The target was a DUF2004 domain-containing protein from Chitinophaga. Its binding site lay mainly on strands and loops, where hydrophobic and aromatic side chains sat among many acidic ones.

Target sequence: MLYNFPYFGDINISDLEEYYSLDITLLEKPVSIDMNFIEQAIDQTLANTTHTFLENLALYREQTNKYIYQDFFERAGETHPYITDMLEELEDADLLNMEDDPAKKAQYERNGFDDRSVYLLQKLQLKRIGLYPDSDDYFAIFDYTFDLDGSPCNQVLVVITDHRGVPQQVDWES

The binder was a nanobody (VHH) with this starting sequence: QVQLQESGGGLVQPGGSLRLSCAASGTDFRYNRMGWYRQAPGKERELVASIILKTRIDYAESVEGRFTISRDNVKNTLYLQMNSLKPEDTAMYYCRDDRTKSWGQGTQVTVSS

Co-folded model of the target and the binder:
Amino acid sequence: MLYNFPYFGDINISDLEEYYSLDITLLEKPVSIDMNFIEQAIDQTLANTTHTFLENLALYREQTNKYIYQDFFERAGETHPYITDMLEELEDADLLNMEDDPAKKAQYERNGFDDRSVYLLQKLQLKRIGLYPDSDDYFAIFDYTFDLDGSPCNQVLVVITDHRGVPQQVDWES
Amino acid sequence: QVQLQESGGGLVQPGGSLRLSCAASGTDFRYNRMGWYRQAPGKERELVASIILKTRIDYAESVEGRFTISRDNVKNTLYLQMNSLKPEDTAMYYCRDDRTKSWGQGTQVTVSS
Repeated sequence: MLYNFPYFGDINISDLEEYYSLDITLLEKPVSIDMNFIEQAIDQTLANTTHTFLENLALYREQTNKYIYQDFFERAGETHPYITDMLEELEDADLLNMEDDPAKKAQYERNGFDDRSVYLLQKLQLKRIGLYPDSDDYFAIFDYTFDLDGSPCNQVLVVITDHRGVPQQVDWES
Repeated sequence: QVQLQESGGGLVQPGGSLRLSCAASGTDFRYNRMGWYRQAPGKERELVASIILKTRIDYAESVEGRFTISRDNVKNTLYLQMNSLKPEDTAMYYCRDDRTKSWGQGTQVTVSS
């Protein structure tokens, strides 16, 4: 049975591959999206759920980003340790190089950073959205990281969501 | 195809410690729920501990506080640190990738004086 998914087009949901991936532009930034399947087939209900998820990526990016900030300021989660661990590896010159706005860069050069942790938090960028429609544990994982020297860092901050894009947990991987 | 291989079992006195390892090959398991299960002779296989990523961890009540599950994403290896071992911990211990439903071959843990 062919089923049309946003971005991915027609896929035979009765004869799935294990993995589908492509790059999109989301809110003016490049993001990779992938779908991951263990089973060789899904029913139309799960396909519809996945379709709806793919229609709402911008909303879900906003929701996961907001959740990251909440997790950071509450101090009990994984975002604050992720940021502070990254800061141990960075000098102020590295932080300045992450700022593209010349006026803001000049302001930081004159005044320093009020809070290096909040500055770095504001530089987190969504890089990947992974869907796992046939997982019992979560529906999607959003990978956030930094660009250093023009390349994404290997350490990623992840947000796990359900099928409605509701954030469930922040964690991080290296 | 996921392949899982356990090691680190053996004989130990009550109150002793063992560290089990499970080497994974094939698919990257970073995002999959991984678990340790055990089966004593004549009993059902039971969950001991499971982990997703680094911090989403569950333990069976019988082992909480004594066992620690962890993972090393560079080595693609799952661990179970077992402390304060008791005779009732005697079992064959299995590593499982819960998403793919793949099992290792098992490693024997025997706790006796």

Residues were numbered sequentially along each chain. All structures, and the effect of each change on binding, were computed rather than measured.

Initially, the binder's CDR1 placed Tyr31 against target Ile141 and Arg33 against Asp137. CDR2 ran from Ile52, beside target Tyr138, toward the strand bearing Gln169 and Asp171, while Arg99 in CDR3 reached target Ile38. Each variant was made from the working design, the best found up to that point.

With L53F/R99V/T100V, the binder was expected to bind less tightly. Binder Leu53 had rested on target Val158, Ile160, Asp171 and Glu173, Arg99 had formed a salt bridge with target Asp134, and Thr100 had grazed target Ile38. The variant could not be placed reliably, so neither the larger ring nor the lost charge could be singled out.

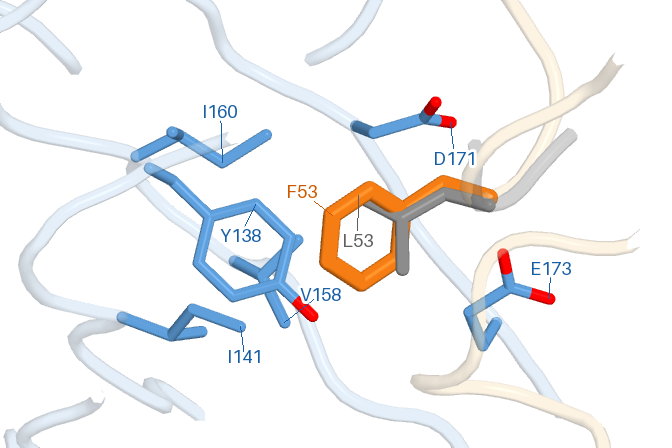
L53F is shown near target Val158, Ile160 and Asp171, with the old side chain gray, the new one orange and target residues blue. Throughout, dashed lines are the polar contacts of just the one model drawn; the text follows the consensus of the predictions, so the two can differ.

For L53K/R99G, predicted affinity declined from that of the starting design. Lysine brought a charge to a position facing target Val158 and Ile160, and glycine removed the side chain that had reached target Ile38 and Asp134. Either could have been costly, but no dependable model of the complex emerged.

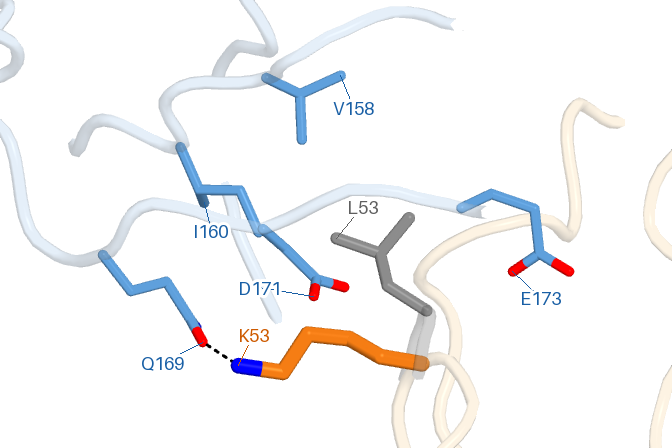
L53K is shown with target Val158, Ile160, Asp171 and Glu173.

There was reason to expect that K54H, in CDR2, made binding stronger. Binder Lys54 had hydrogen-bonded through its backbone to target Asp171. Histidine kept that bond, added one to the backbone of target Trp172 and packed against that residue. A compact ring probably suited the tryptophan better than a flexible lysine did. This variant became the working design.

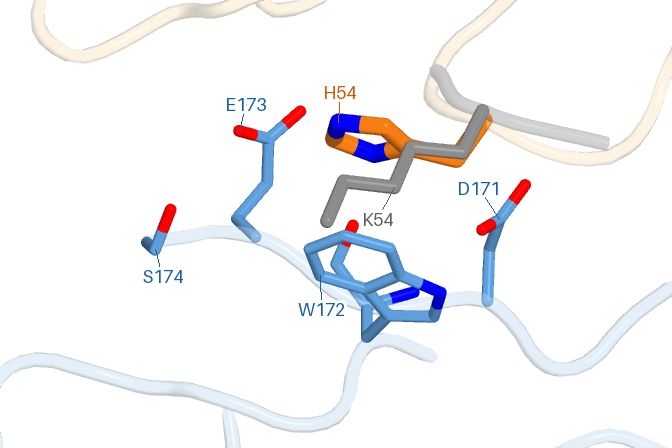
K54H is shown beside target Asp171, Trp172 and Glu173.

After L53K/R99Q, the complex was predicted to form far less readily. In the working design, Leu53 still covered target Val158 and Ile160, and Arg99 leaned on target Ile38. The new contacts were uncertain. Both variants carrying Lys53 had fared poorly, consistent with a penalty for burying charge, although both had also changed position 99.

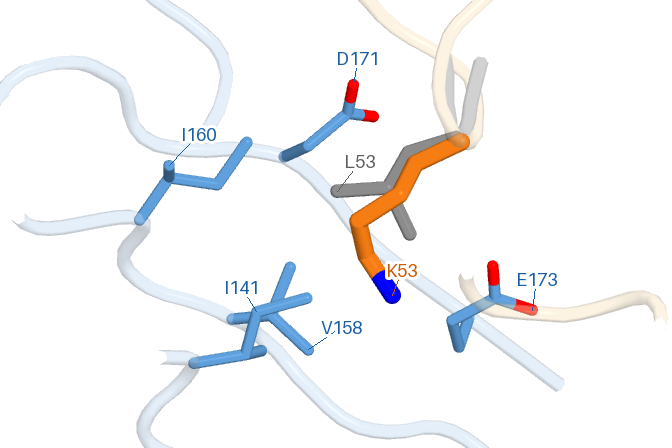
L53K, laid onto the earlier design's pose, is shown with target Ile141, Val158 and Ile160.

With G26N/Y31Q/I52F, the binder was expected to bind more tightly. Binder Tyr31 had hydrogen-bonded to target Arg128 and Asp143. Gln31 retained these partners and its backbone bond to target Tyr138, and added hydrogen bonds to Tyr132 and Glu173. An amide both donates and accepts such bonds, which plausibly suited this mixture of polar groups. Binder Phe52 lay against target Tyr138 and Ile160, a more hydrophobic setting than the Asp137 and Tyr138 that isoleucine had touched. Position 26 made no lasting contact before or after.

Elsewhere, binder Arg30 gained a salt bridge to target Glu173, while binder Asn73 lost its hydrogen bond to that residue. No single change could be credited, and all three were carried forward.

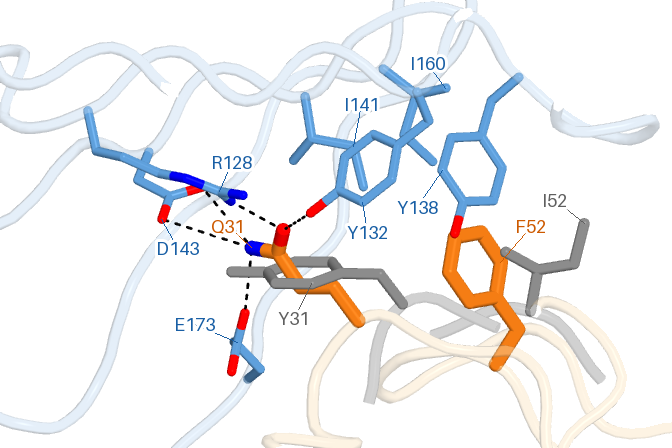
Y31Q and I52F are shown among target Arg128, Tyr132, Tyr138, Asp143, Ile160 and Glu173.

For F52R/T55F/K101N, predicted affinity fell steeply. Binder Phe52 had packed against target Tyr138 and Ile160, Thr55 had hydrogen-bonded to target Gln169 and Asp171, and Lys101 had lacked a steady partner. No reliable pose was found, but placing a charge on a hydrophobic patch and exchanging a small hydroxyl-bearing residue for a bulky ring were both plausible liabilities.

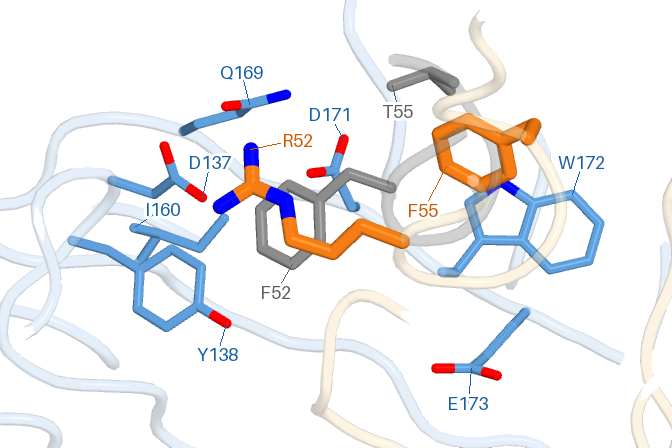
T55F and F52R are shown with target Tyr138, Ile160, Gln169 and Asp171.

There was reason to expect that R33K/L53M/T55E made binding much weaker. The changes affected the salt bridge from binder Arg33 to target Asp137, the hydrophobic packing of binder Leu53, and the contacts of binder Thr55 with target Glu78 and Asp171. Glutamate beside those acids might have been repelled, though the variant's position was too uncertain to confirm this.

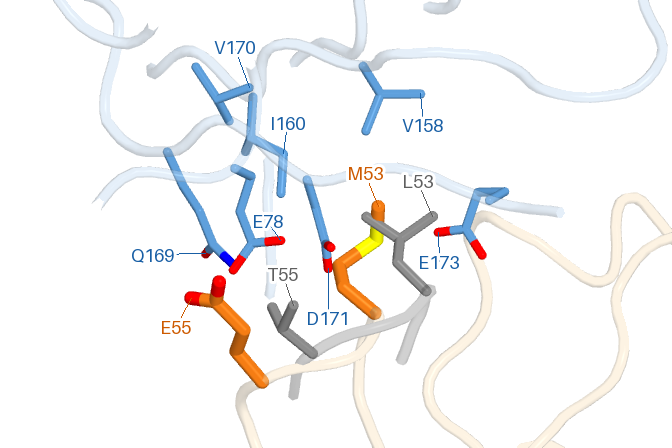
L53M and T55E are shown with target Glu78, Val158, Ile160 and Asp171.

After D28T/R33K, the complex was predicted to form more readily. Binder Asp28 had made no stable contact, and Thr28 only brushed target Asn36. Lys33 scarcely reached target Asp137, with which arginine had formed a salt bridge. These contacts did not explain the gain, although removing a negative charge near an acidic target might have helped. Both changes entered the working design.

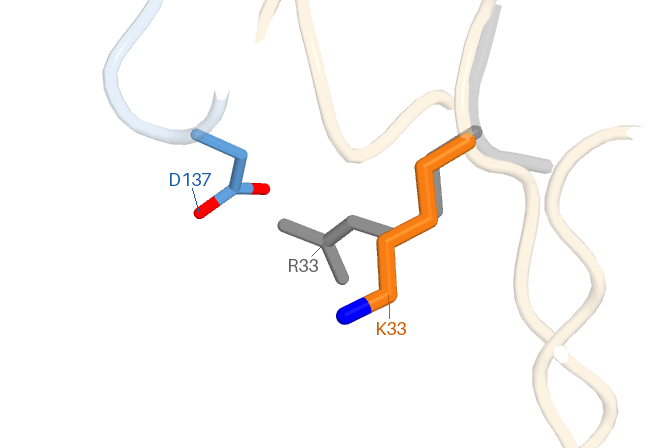
R33K is shown beside target Asp137.

With T28Y, the binder was expected to bind about as tightly as before. The tyrosine packed against target Arg128, replacing threonine's light touch on Asn36. Aromatic rings often pair well with arginine, but this contact brought no evident net benefit, and Thr28 was retained.

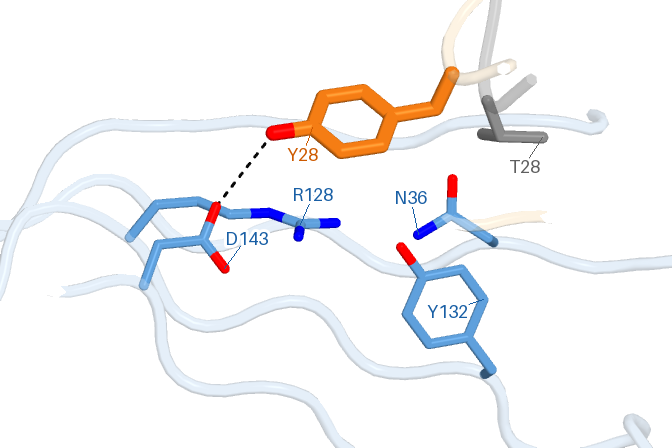
T28Y is shown with target Asn36, Arg128, Tyr132 and Asp143.

For R30Y, predicted affinity declined. Binder Arg30 had formed salt bridges with target Asp143 and Glu173, despite lying near the positively charged Arg128. Tyrosine hydrogen-bonded to the same acids and packed against Arg128. Neutral hydrogen bonds apparently did not compensate for the lost charge pairing, even with the nearby repulsion relieved, so arginine stayed.

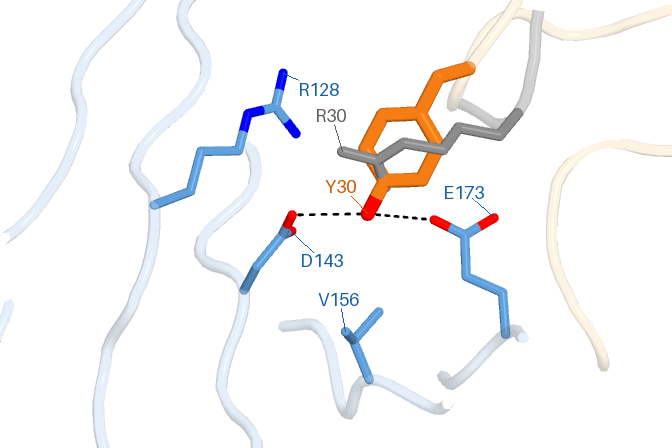
R30Y is shown with target Arg128, Asp143 and Glu173.

There was reason to expect that H54E made binding weaker. Like histidine, binder Glu54 used its backbone to hydrogen-bond with target Asp171 and Trp172, and it still packed against the tryptophan. The contacts alone therefore did not explain the loss. Glutamate probably suffered from its charge near target Asp171 and Glu173, and, like the original lysine, it offered Trp172 no ring. His54 was kept.

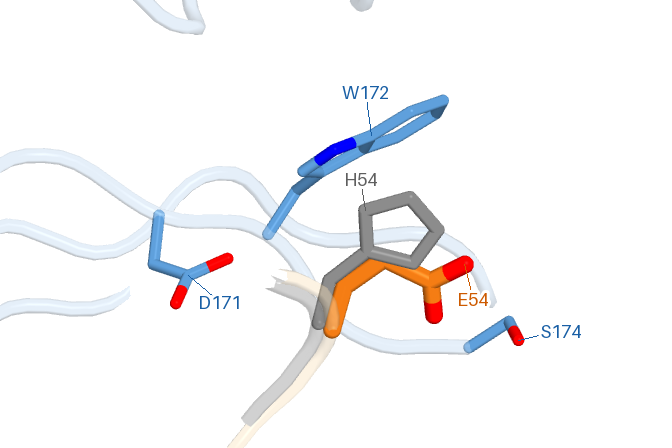
H54E is shown beside target Asp171, Trp172 and Ser174.

After R30G/Q31N/T55I, the complex was predicted to form far less readily. Glycine removed the charge that had paired with target Asp143 and Glu173, asparagine shortened the amide's reach toward target Arg128 and Tyr132, and isoleucine lacked the hydroxyl that had bonded to target Asp171. With no trustworthy structure, the loss could not be divided among them.

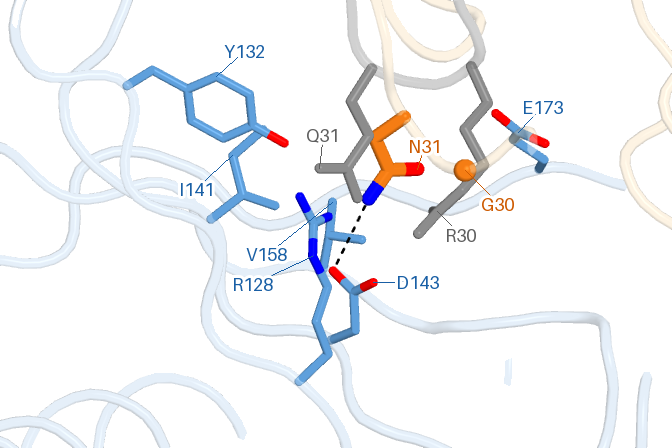
Q31N and R30G are shown among target Arg128, Tyr132, Asp143 and Glu173.

With T28S/R99F, the binder was expected to bind much less tightly. Binder Ser28 touched target Tyr19 instead of Asn36. Phe99 preserved arginine's packing against target Ile38, Tyr132 and Ser135 and extended it to Asn36 and Phe37. Binder Asn73 regained its hydrogen bond to target Glu173, but binder Lys101 lost a salt bridge to target Asp136. Reduced attraction between CDR3 and this acidic loop might have outweighed the broader packing, although neither change was tested alone.

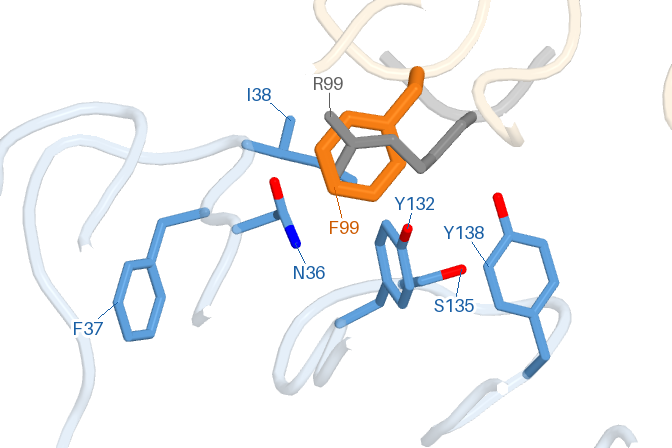
R99F is shown with target Asn36, Phe37, Ile38, Tyr132 and Ser135.

For L53A, predicted affinity dropped sharply. This change isolated binder Leu53, which had spanned target Val158, Ile160, Asp171 and Glu173. No convincing pose was obtained, but alanine's methyl group was presumably too small to cover that surface. Being nonpolar was apparently not enough at this position.

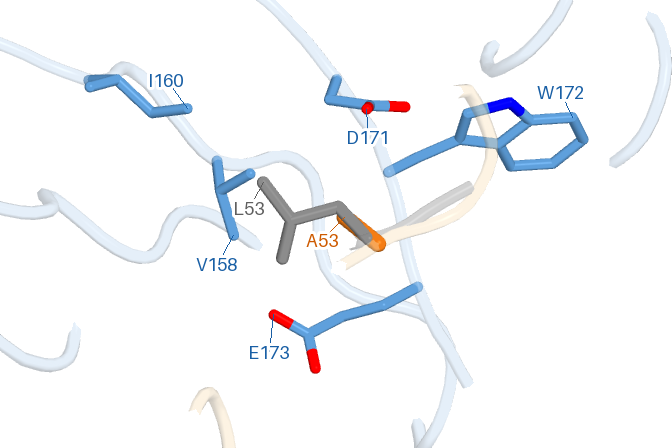
L53A is shown with target Val158, Ile160, Asp171 and Glu173.

There was reason to expect that R30D/L53V made binding far weaker. Aspartate reversed the charge facing target Asp143 and Glu173, while valine shortened the side chain that had reached target Val158 and Ile160. Repulsion and poorer packing both agreed with the earlier single changes, but remained inferences because the variant's contacts could not be established.

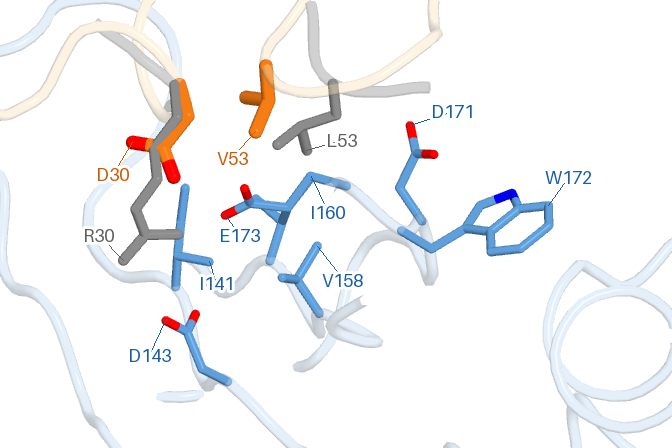
L53V and R30D, laid onto the earlier design's pose, are shown with target Asp143, Val158, Ile160 and Glu173.

The best design overall carried G26N/D28T/Y31Q/R33K/I52F/K54H. It was predicted to bind far better than the starting nanobody, and its interface was modelled with moderate confidence.

Final sequence: QVQLQESGGGLVQPGGSLRLSCAASNTTFRQNKMGWYRQAPGKERELVASIFLHTRIDYAESVEGRFTISRDNVKNTLYLQMNSLKPEDTAMYYCRDDRTKSWGQGTQVTVSS

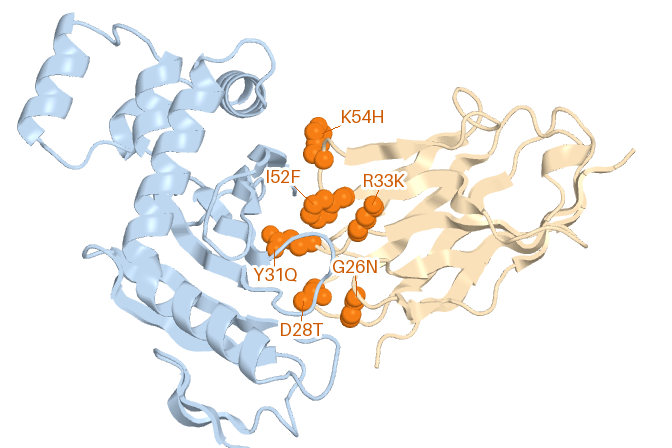
The final complex is shown with the target pale blue, the binder pale orange and the side chains that differ from the start as orange spheres.

The predictions favored a binder that met this target with a polar CDR1 and a closely fitted CDR2. In CDR1, this meant positively charged Arg30 against target Asp143 and Glu173, beside the long amide of Gln31. In CDR2, it meant aromatic Phe52 against target Tyr138, Leu53 over target Val158 and Ile160, the ring of His54 against target Trp172, and small, polar Thr55 at target Asp171, with Arg56 bonding to target Gln169. In CDR3, they favored retaining Arg99 and Lys101 near the target's acidic loop. Support was most direct for binder positions 30, 53 and 54, which were changed singly, while position 28 tolerated either threonine or tyrosine. The predictions argued against shrinking or charging Leu53, introducing acids at binder positions 30, 54 or 55, and trading the arginines at 30 and 99 for aromatic packing.